The target is the ABM domain-containing protein from Actinomycetota, possibly one domain of a longer chain.

Target sequence: MHAVVARSTINDFERGRQYLREKGIPSISQAPGFVAAQWVRLDEKTGTSMLTFESEEAANAAAEMLRTNPPAGDAVTINSIEVGEVVERV

The starting binder is an antibody Fv, numbered sequentially along each chain: VH: EVQLVQSGAEVKKPGESLKISCKASGYKFTGYLIGWVRQMPGKGLEWMGIIFIVFSVTRYSPSFQGQVTISADKSISTAYLQWSSLKASDTAMYYCARGDFISWSMDYWGQGTLVTVSS VL: DIQMTQSPSSLSASVGDRVTITCQASQDIHISLNWYQQKPGKAPKLLIYDSSHQETGVPSRFSGSGSGTDFTLTISSLQPEDIATYYCQQSMRPPQITFGQGTKVEIK

No binding has been tested in the laboratory; the structures, the contacts and every effect on binding described here come from computation.

The first variant, VH Y32F + R59L + F101R, is predicted to bind far more weakly than the starting design, which remains the baseline. Y32 in CDR-H1 packs against target N69, R59 in CDR-H2 only grazes P32, and F101 in CDR-H3 sits against S27, I28, A31 and M65, with a backbone hydrogen bond to S27. The model finds no reliable placement for the new side chains. A charge at 101, among mostly nonpolar neighbors, is a plausible problem, but the three changes cannot be separated.

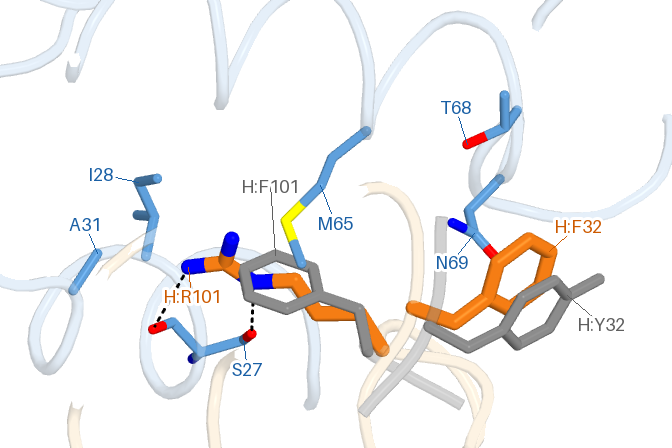
VH Y32F and F101R near target S27, I28, A31, M65, T68 and N69, with the old side chains in gray, the new ones in orange and the target residues in blue. Each close-up shows one of several predicted models, with close polar atoms joined by dashes; the text counts only contacts that most of the models share.

VL D50Y is predicted to be strongly deleterious, so the baseline stands. In CDR-L2, D50 packs on target K23 and forms a salt bridge with it. Tyrosine has no negative charge to offer that lysine, which probably explains much of the loss. The variant has no dependable modelled pose, so what Y50 touches instead is unknown.

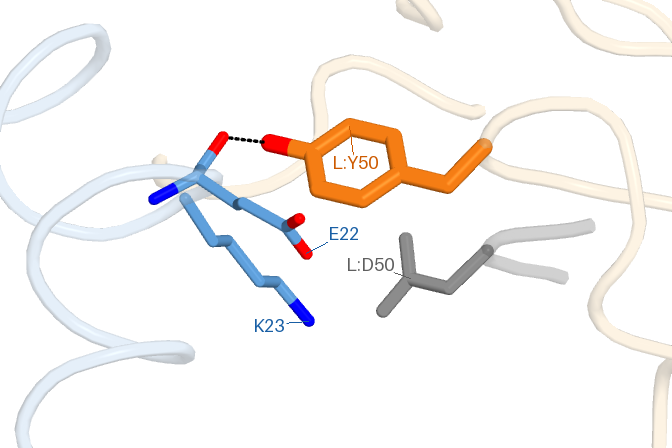
VL D50Y beside target E22 and K23.

VL P94L comes out far ahead in the prediction and becomes the new baseline. P94, in CDR-L3, packs on target Q30; L94 instead makes a backbone hydrogen bond to the same residue. Leucine lacks proline's rigid ring, which may let the loop settle better here. Contacts shift in VH too: L33 now packs on M65, the R59 side chain hydrogen-bonds to the backbone of Q30, and F101 reaches A62 while giving up S27. V54 no longer packs on E64.

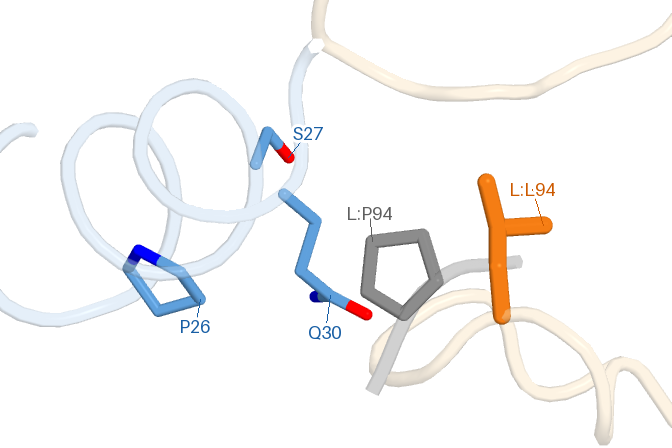
VL P94L beside target P26, S27 and Q30.

VH T30H + VH Y32Q + VH F52W + VL D50S falls far behind the baseline in the prediction and is dropped. Before the changes, T30 hydrogen-bonds to target E64, Y32 packs on T68 and N69, F52 in CDR-H2 packs on P32, and D50 contacts Y19 while keeping its salt bridge with K23. No trustworthy pose emerges afterward. Serine, like tyrosine, cannot supply D50's charge, though the other three changes may share the blame.

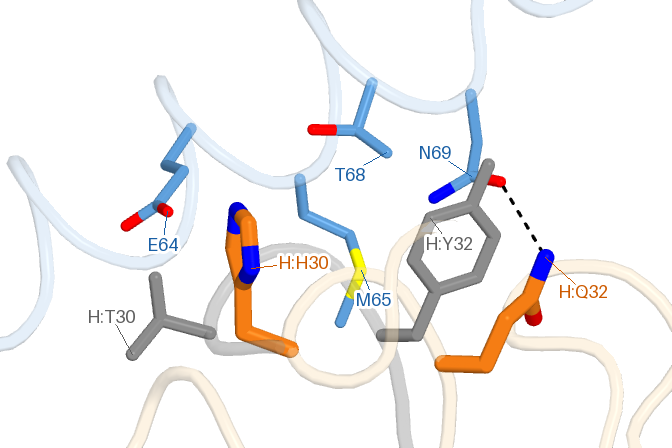
VH T30H and Y32Q near target E64, M65, T68 and N69.

VH W104F is predicted to bind much more weakly, and the baseline is unchanged. W104, in CDR-H3, packs on target S27 and Q30; F104 keeps only S27. The effects spread to unchanged VH residues: L33 loses M65, R59 loses its hydrogen bond to the backbone of Q30, and F101 loses A62. Phenylalanine is aromatic but smaller, so it probably covers too little of this surface.

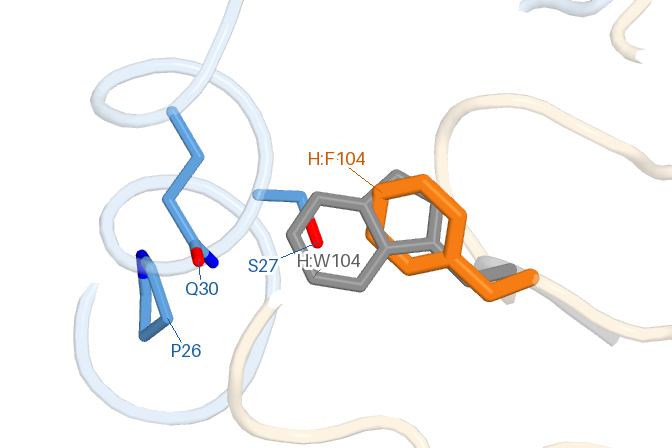
VH W104F beside target P26, S27 and Q30.

VH F55Y is predicted to be neutral, and F55 is kept. This CDR-H2 residue packs on target P32, A58, A61, A62 and M65. Tyrosine preserves all of that packing and adds side-chain hydrogen bonds to the backbone of A58 and A62. The extra bonds bring no predicted gain, perhaps because the hydroxyl must give up water to make them.

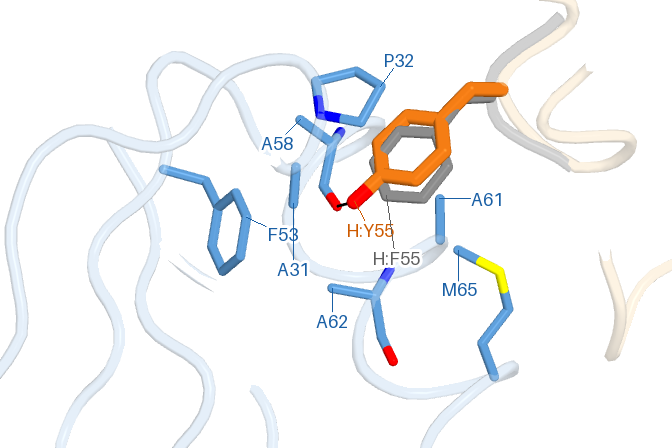
VH F55Y among target A31, P32, F53, A58, A61, A62 and M65.

VH F101E is predicted to be strongly deleterious, leaving the baseline in place. F101 packs on target I28, A31, A62, M65 and L66, whereas E101 keeps only M65. Elsewhere, VH L33 loses M65, VH I102 loses L66 and VL I31 loses Y19. A negative charge is a poor replacement for an aromatic ring among nonpolar side chains, the likeliest reason for the drop.

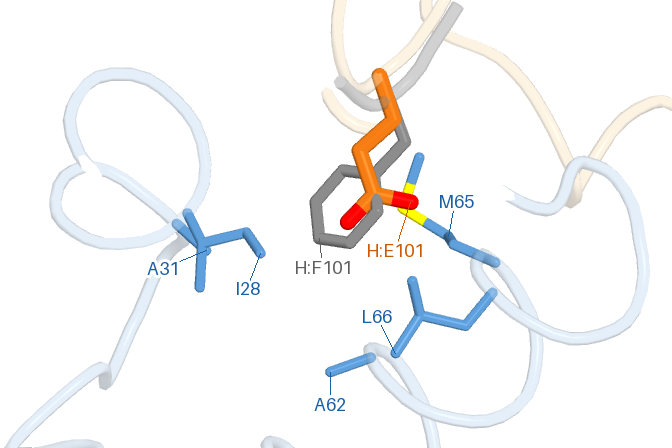
VH F101E among target I28, A31, A62, M65 and L66.

VH V54A + VH D100R + VL R93T is predicted to bind more tightly, and all three changes enter the baseline. A54 still packs on target A61 and M65 despite its smaller side chain. D100's hydrogen bond to N69 disappears, with R100 only brushing that residue, and position 93 lies at the edge of Q30 either way. VH G31 gains a backbone hydrogen bond to N69, F101 packs on N69 and I102 on S27, while F101 loses A62 and W104 loses Q30. These mixed contacts do not show which change helps.

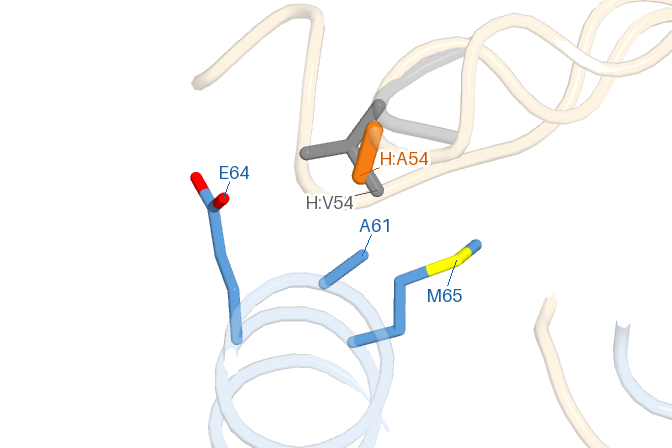
VH V54A near target A61, E64 and M65.

VL M92L is predicted to be neutral and is not carried forward. In CDR-L3, M92 packs on target P26 and makes a backbone hydrogen bond to Q30; L92 does both as well. The two side chains are nonpolar and similar in size, which fits the lack of a difference.

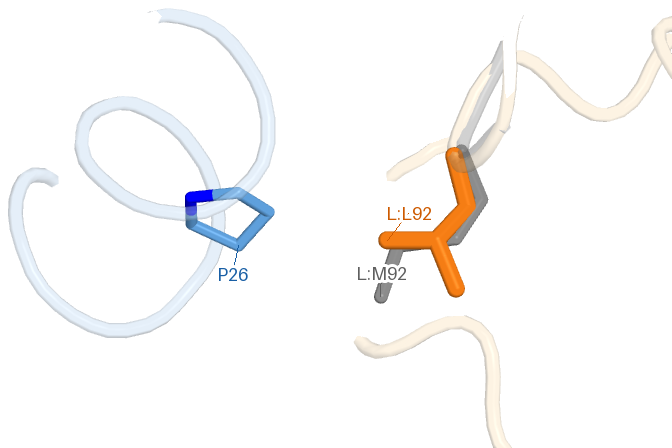
VL M92L beside target P26.

VH Y32F, now tried alone, is also predicted to be neutral, so Y32 stays in the baseline. Y32 packs on target T68; F32 lies loosely against M65, T68 and N69. Backbone hydrogen bonds appear from G31 to T68 and from F101 to N69. The tyrosine hydroxyl has no modelled hydrogen bond to the target, so losing it plausibly costs little.

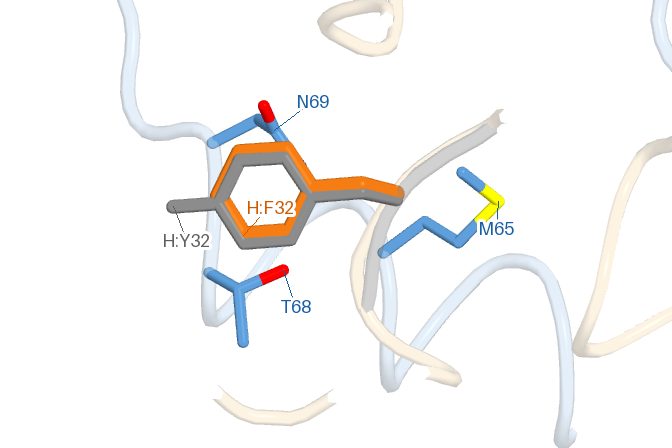
VH Y32F near target M65, T68 and N69.

VH T30I + VH L33F + VH I102P + VL Y49N comes out far behind in the prediction, and none of it is kept. I30 packs on target E64 but loses T30's hydrogen bond to it. F33 only skims M65, where L33 packs. P102 retains the backbone hydrogen bond to S27 and the contact with L66, but not the packing on S27 and I28. N49, in the VL framework, loses Y49's contact with A72. Replacing a polar partner for E64 with a nonpolar one may hurt, but the four changes are entangled.

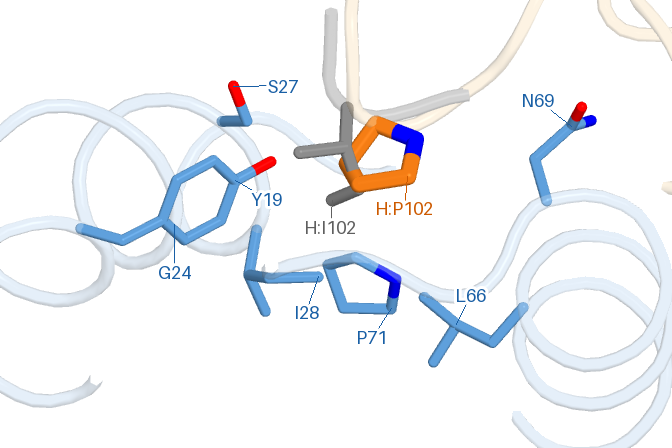
VH I102P near target Y19, G24, S27, I28, L66, N69 and P71.

VH I102Q is predicted to bind more weakly, so I102 remains. The isoleucine packs on target S27, I28 and L66 and makes a backbone hydrogen bond to S27. Glutamine loses the packing but gains hydrogen bonds, through its backbone to K23 and S27 and through its side chain to the backbone of N69. The added polar contacts apparently do not repay the lost nonpolar ones.

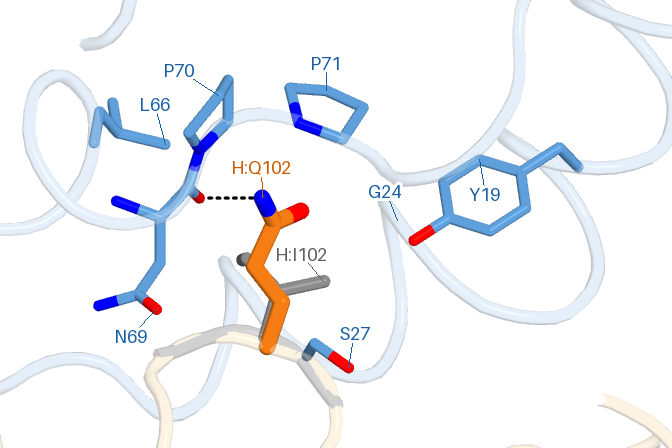
VH I102Q near target Y19, G24, S27, L66, N69, P70 and P71.

VH K28T + A54R + F55V + I102L is predicted to be neutral overall, and the baseline stays as it is. T28 gives up K28's salt bridge with target E64, while R54 forms salt bridges with E57 and E64. V55 keeps P32 and touches E57 but loses the alanines and M65. L102 keeps the backbone hydrogen bond to S27 and packs on I28, L66 and P71. New charge pairing may offset lost packing, though the individual effects stay hidden.

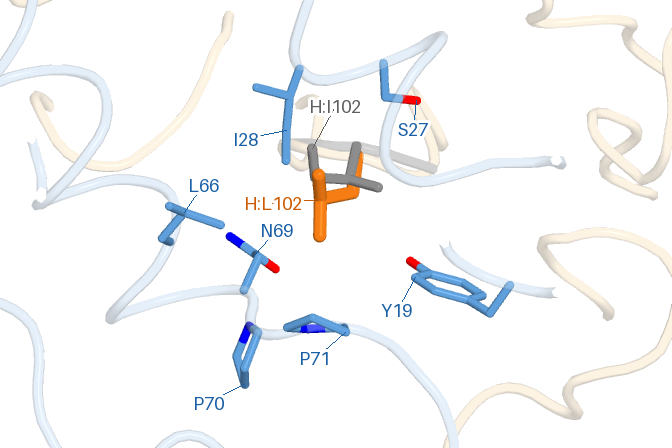
VH I102L near target Y19, S27, I28, L66, N69, P70 and P71.

VH Y32F + VH L33I + VH S103T + VL I97M is predicted to bind more tightly, and all four changes join the baseline. F32 packs on target T68 and N69, where Y32 reaches only T68. I33 sits more loosely against M65 than L33, T103 keeps the backbone hydrogen bond to K23, and position 97 has no steady target contact before or after. VL D50 gains packing on Y19, but VH K28 loses its salt bridge with E64 and VL Y49 loses A72. Y32F alone is predicted to be neutral, so the gain may come from another change or from the combination; the contacts do not settle it.

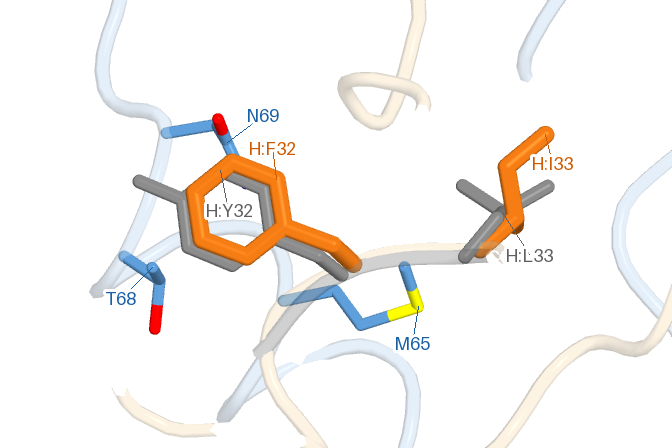
VH Y32F and L33I near target M65, T68 and N69.

VH F32Y + VH F52H + VH I102T + VL I31G is predicted to be strongly deleterious, and the baseline holds. In it, F32 packs on target T68 and N69, F52 on P32, I102 on S27 and I28, and I31 in CDR-L1 on Y19, E22 and K23. The variant yields no pose worth reading in detail. Three of the changes shrink or polarize nonpolar side chains, a reasonable suspicion but not an isolated cause.

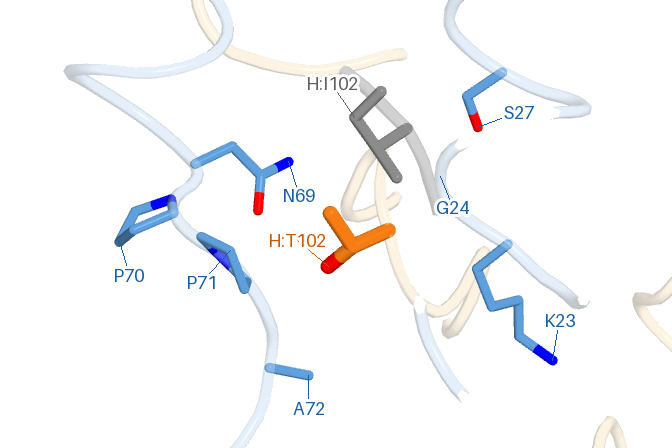
VH I102T near target K23, G24, S27, N69, P70, P71 and A72.

VH F55M + VH R100S + VH F101M + VL T93N is predicted to bind far more weakly and is set aside. M55 keeps target P32, A58 and A61 but loses A62 and M65. M101 holds only M65, giving up I28, A31 and L66. S100 barely meets N69, where R100 packs, and N93 stays at the edge of Q30 as T93 does. VH I102 also loses its packing and backbone hydrogen bond at S27. Methionine is nonpolar but not aromatic, so it may fill these two sites poorly, although the changes come together.

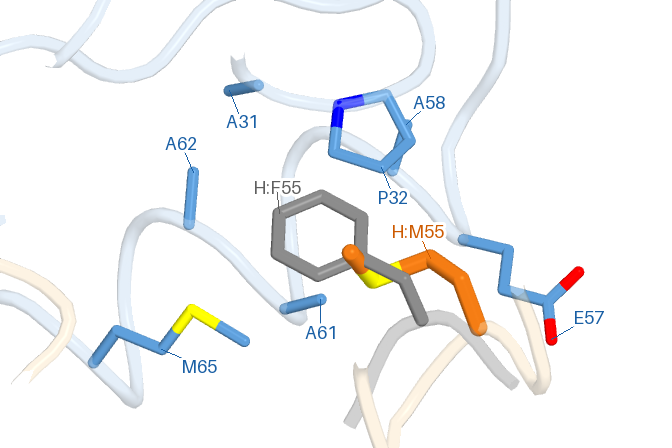
VH F55M among target A31, P32, E57, A58, A61, A62 and M65.

VH R100T + VL H30Y + VL S91L comes out behind in the prediction and is not adopted. T100 still packs on target N69, and Y30 still packs on E22. S91, in CDR-L3, hydrogen-bonds to K23 through both its backbone and its side chain; L91 merely grazes that lysine. VH K28 regains its salt bridge with E64, but VH W104 loses its hydrogen bond to S27. A nonpolar side chain beside K23 is a likely weakness, though the variant does not isolate it.

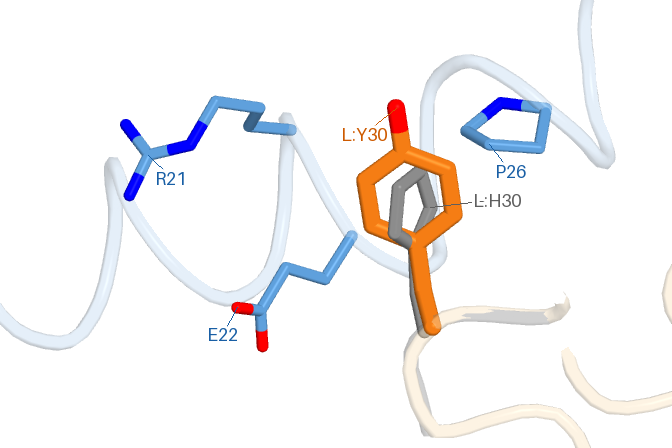
VL H30Y near target R21, E22 and P26.

The best design overall is therefore the baseline carrying VH Y32F, L33I, V54A, D100R and S103T with VL R93T, P94L and I97M. It is predicted to bind far more tightly than the starting design.

Best design: VH: EVQLVQSGAEVKKPGESLKISCKASGYKFTGFIIGWVRQMPGKGLEWMGIIFIAFSVTRYSPSFQGQVTISADKSISTAYLQWSSLKASDTAMYYCARGRFITWSMDYWGQGTLVTVSS VL: DIQMTQSPSSLSASVGDRVTITCQASQDIHISLNWYQQKPGKAPKLLIYDSSHQETGVPSRFSGSGSGTDFTLTISSLQPEDIATYYCQQSMTLPQMTFGQGTKVEIK

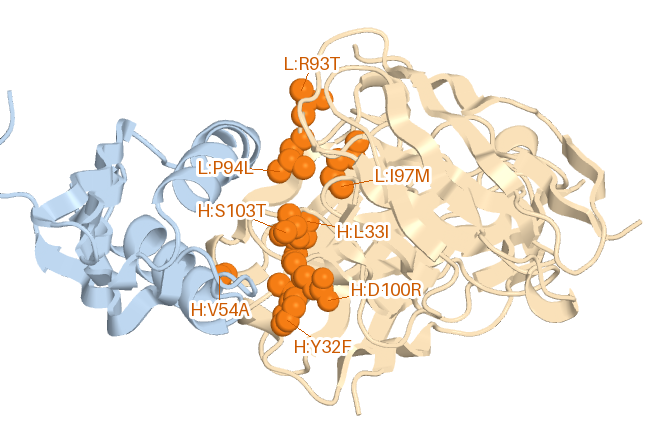
The whole complex of the best design, with the target in pale blue, the binder in pale orange and the side chains that differ from the start as orange spheres.

The predictions favor a binder that fills this target's nonpolar patch and answers its charged residues with suitable polar groups. VH 101 wants a large aromatic side chain against I28, A31, M65 and L66: glutamate alone is strongly unfavorable, and arginine and methionine appear only in losing combinations. VH 104 wants tryptophan over S27, since even phenylalanine falls well short. VH 55 accepts phenylalanine or tyrosine against P32, the alanines and M65; valine appears in a neutral combination and methionine in a losing one, so its limits are less clear.

VH 102 favors a nonpolar side chain near S27 and I28. Glutamine alone is worse, leucine is tolerated within a neutral combination, and proline and threonine occur only in losing ones. VH 32 takes tyrosine or phenylalanine equally well when tested alone.

On the VL side, position 50 needs its acid opposite K23: tyrosine alone is strongly unfavorable, and serine fails in company. Leucine is clearly preferred to proline at 94, beside Q30, while 92 takes methionine or leucine against P26. Serine at 91 appears useful for its hydrogen bonds to K23, but the evidence against leucine there comes from a combination.

Other lessons are looser. Keeping threonine at VH 30 for E64 and phenylalanine at VH 52 for P32 is prudent, since their replacements appear only in losing combinations. The salt bridge from VH K28 to E64 looks dispensable, as the best design lacks it. Arginine at VH 100 arrives with a predicted gain, but its own share is unknown. Above all, the predictions advise against putting charge at VH 101, trimming VH W104 or removing the acid at VL 50.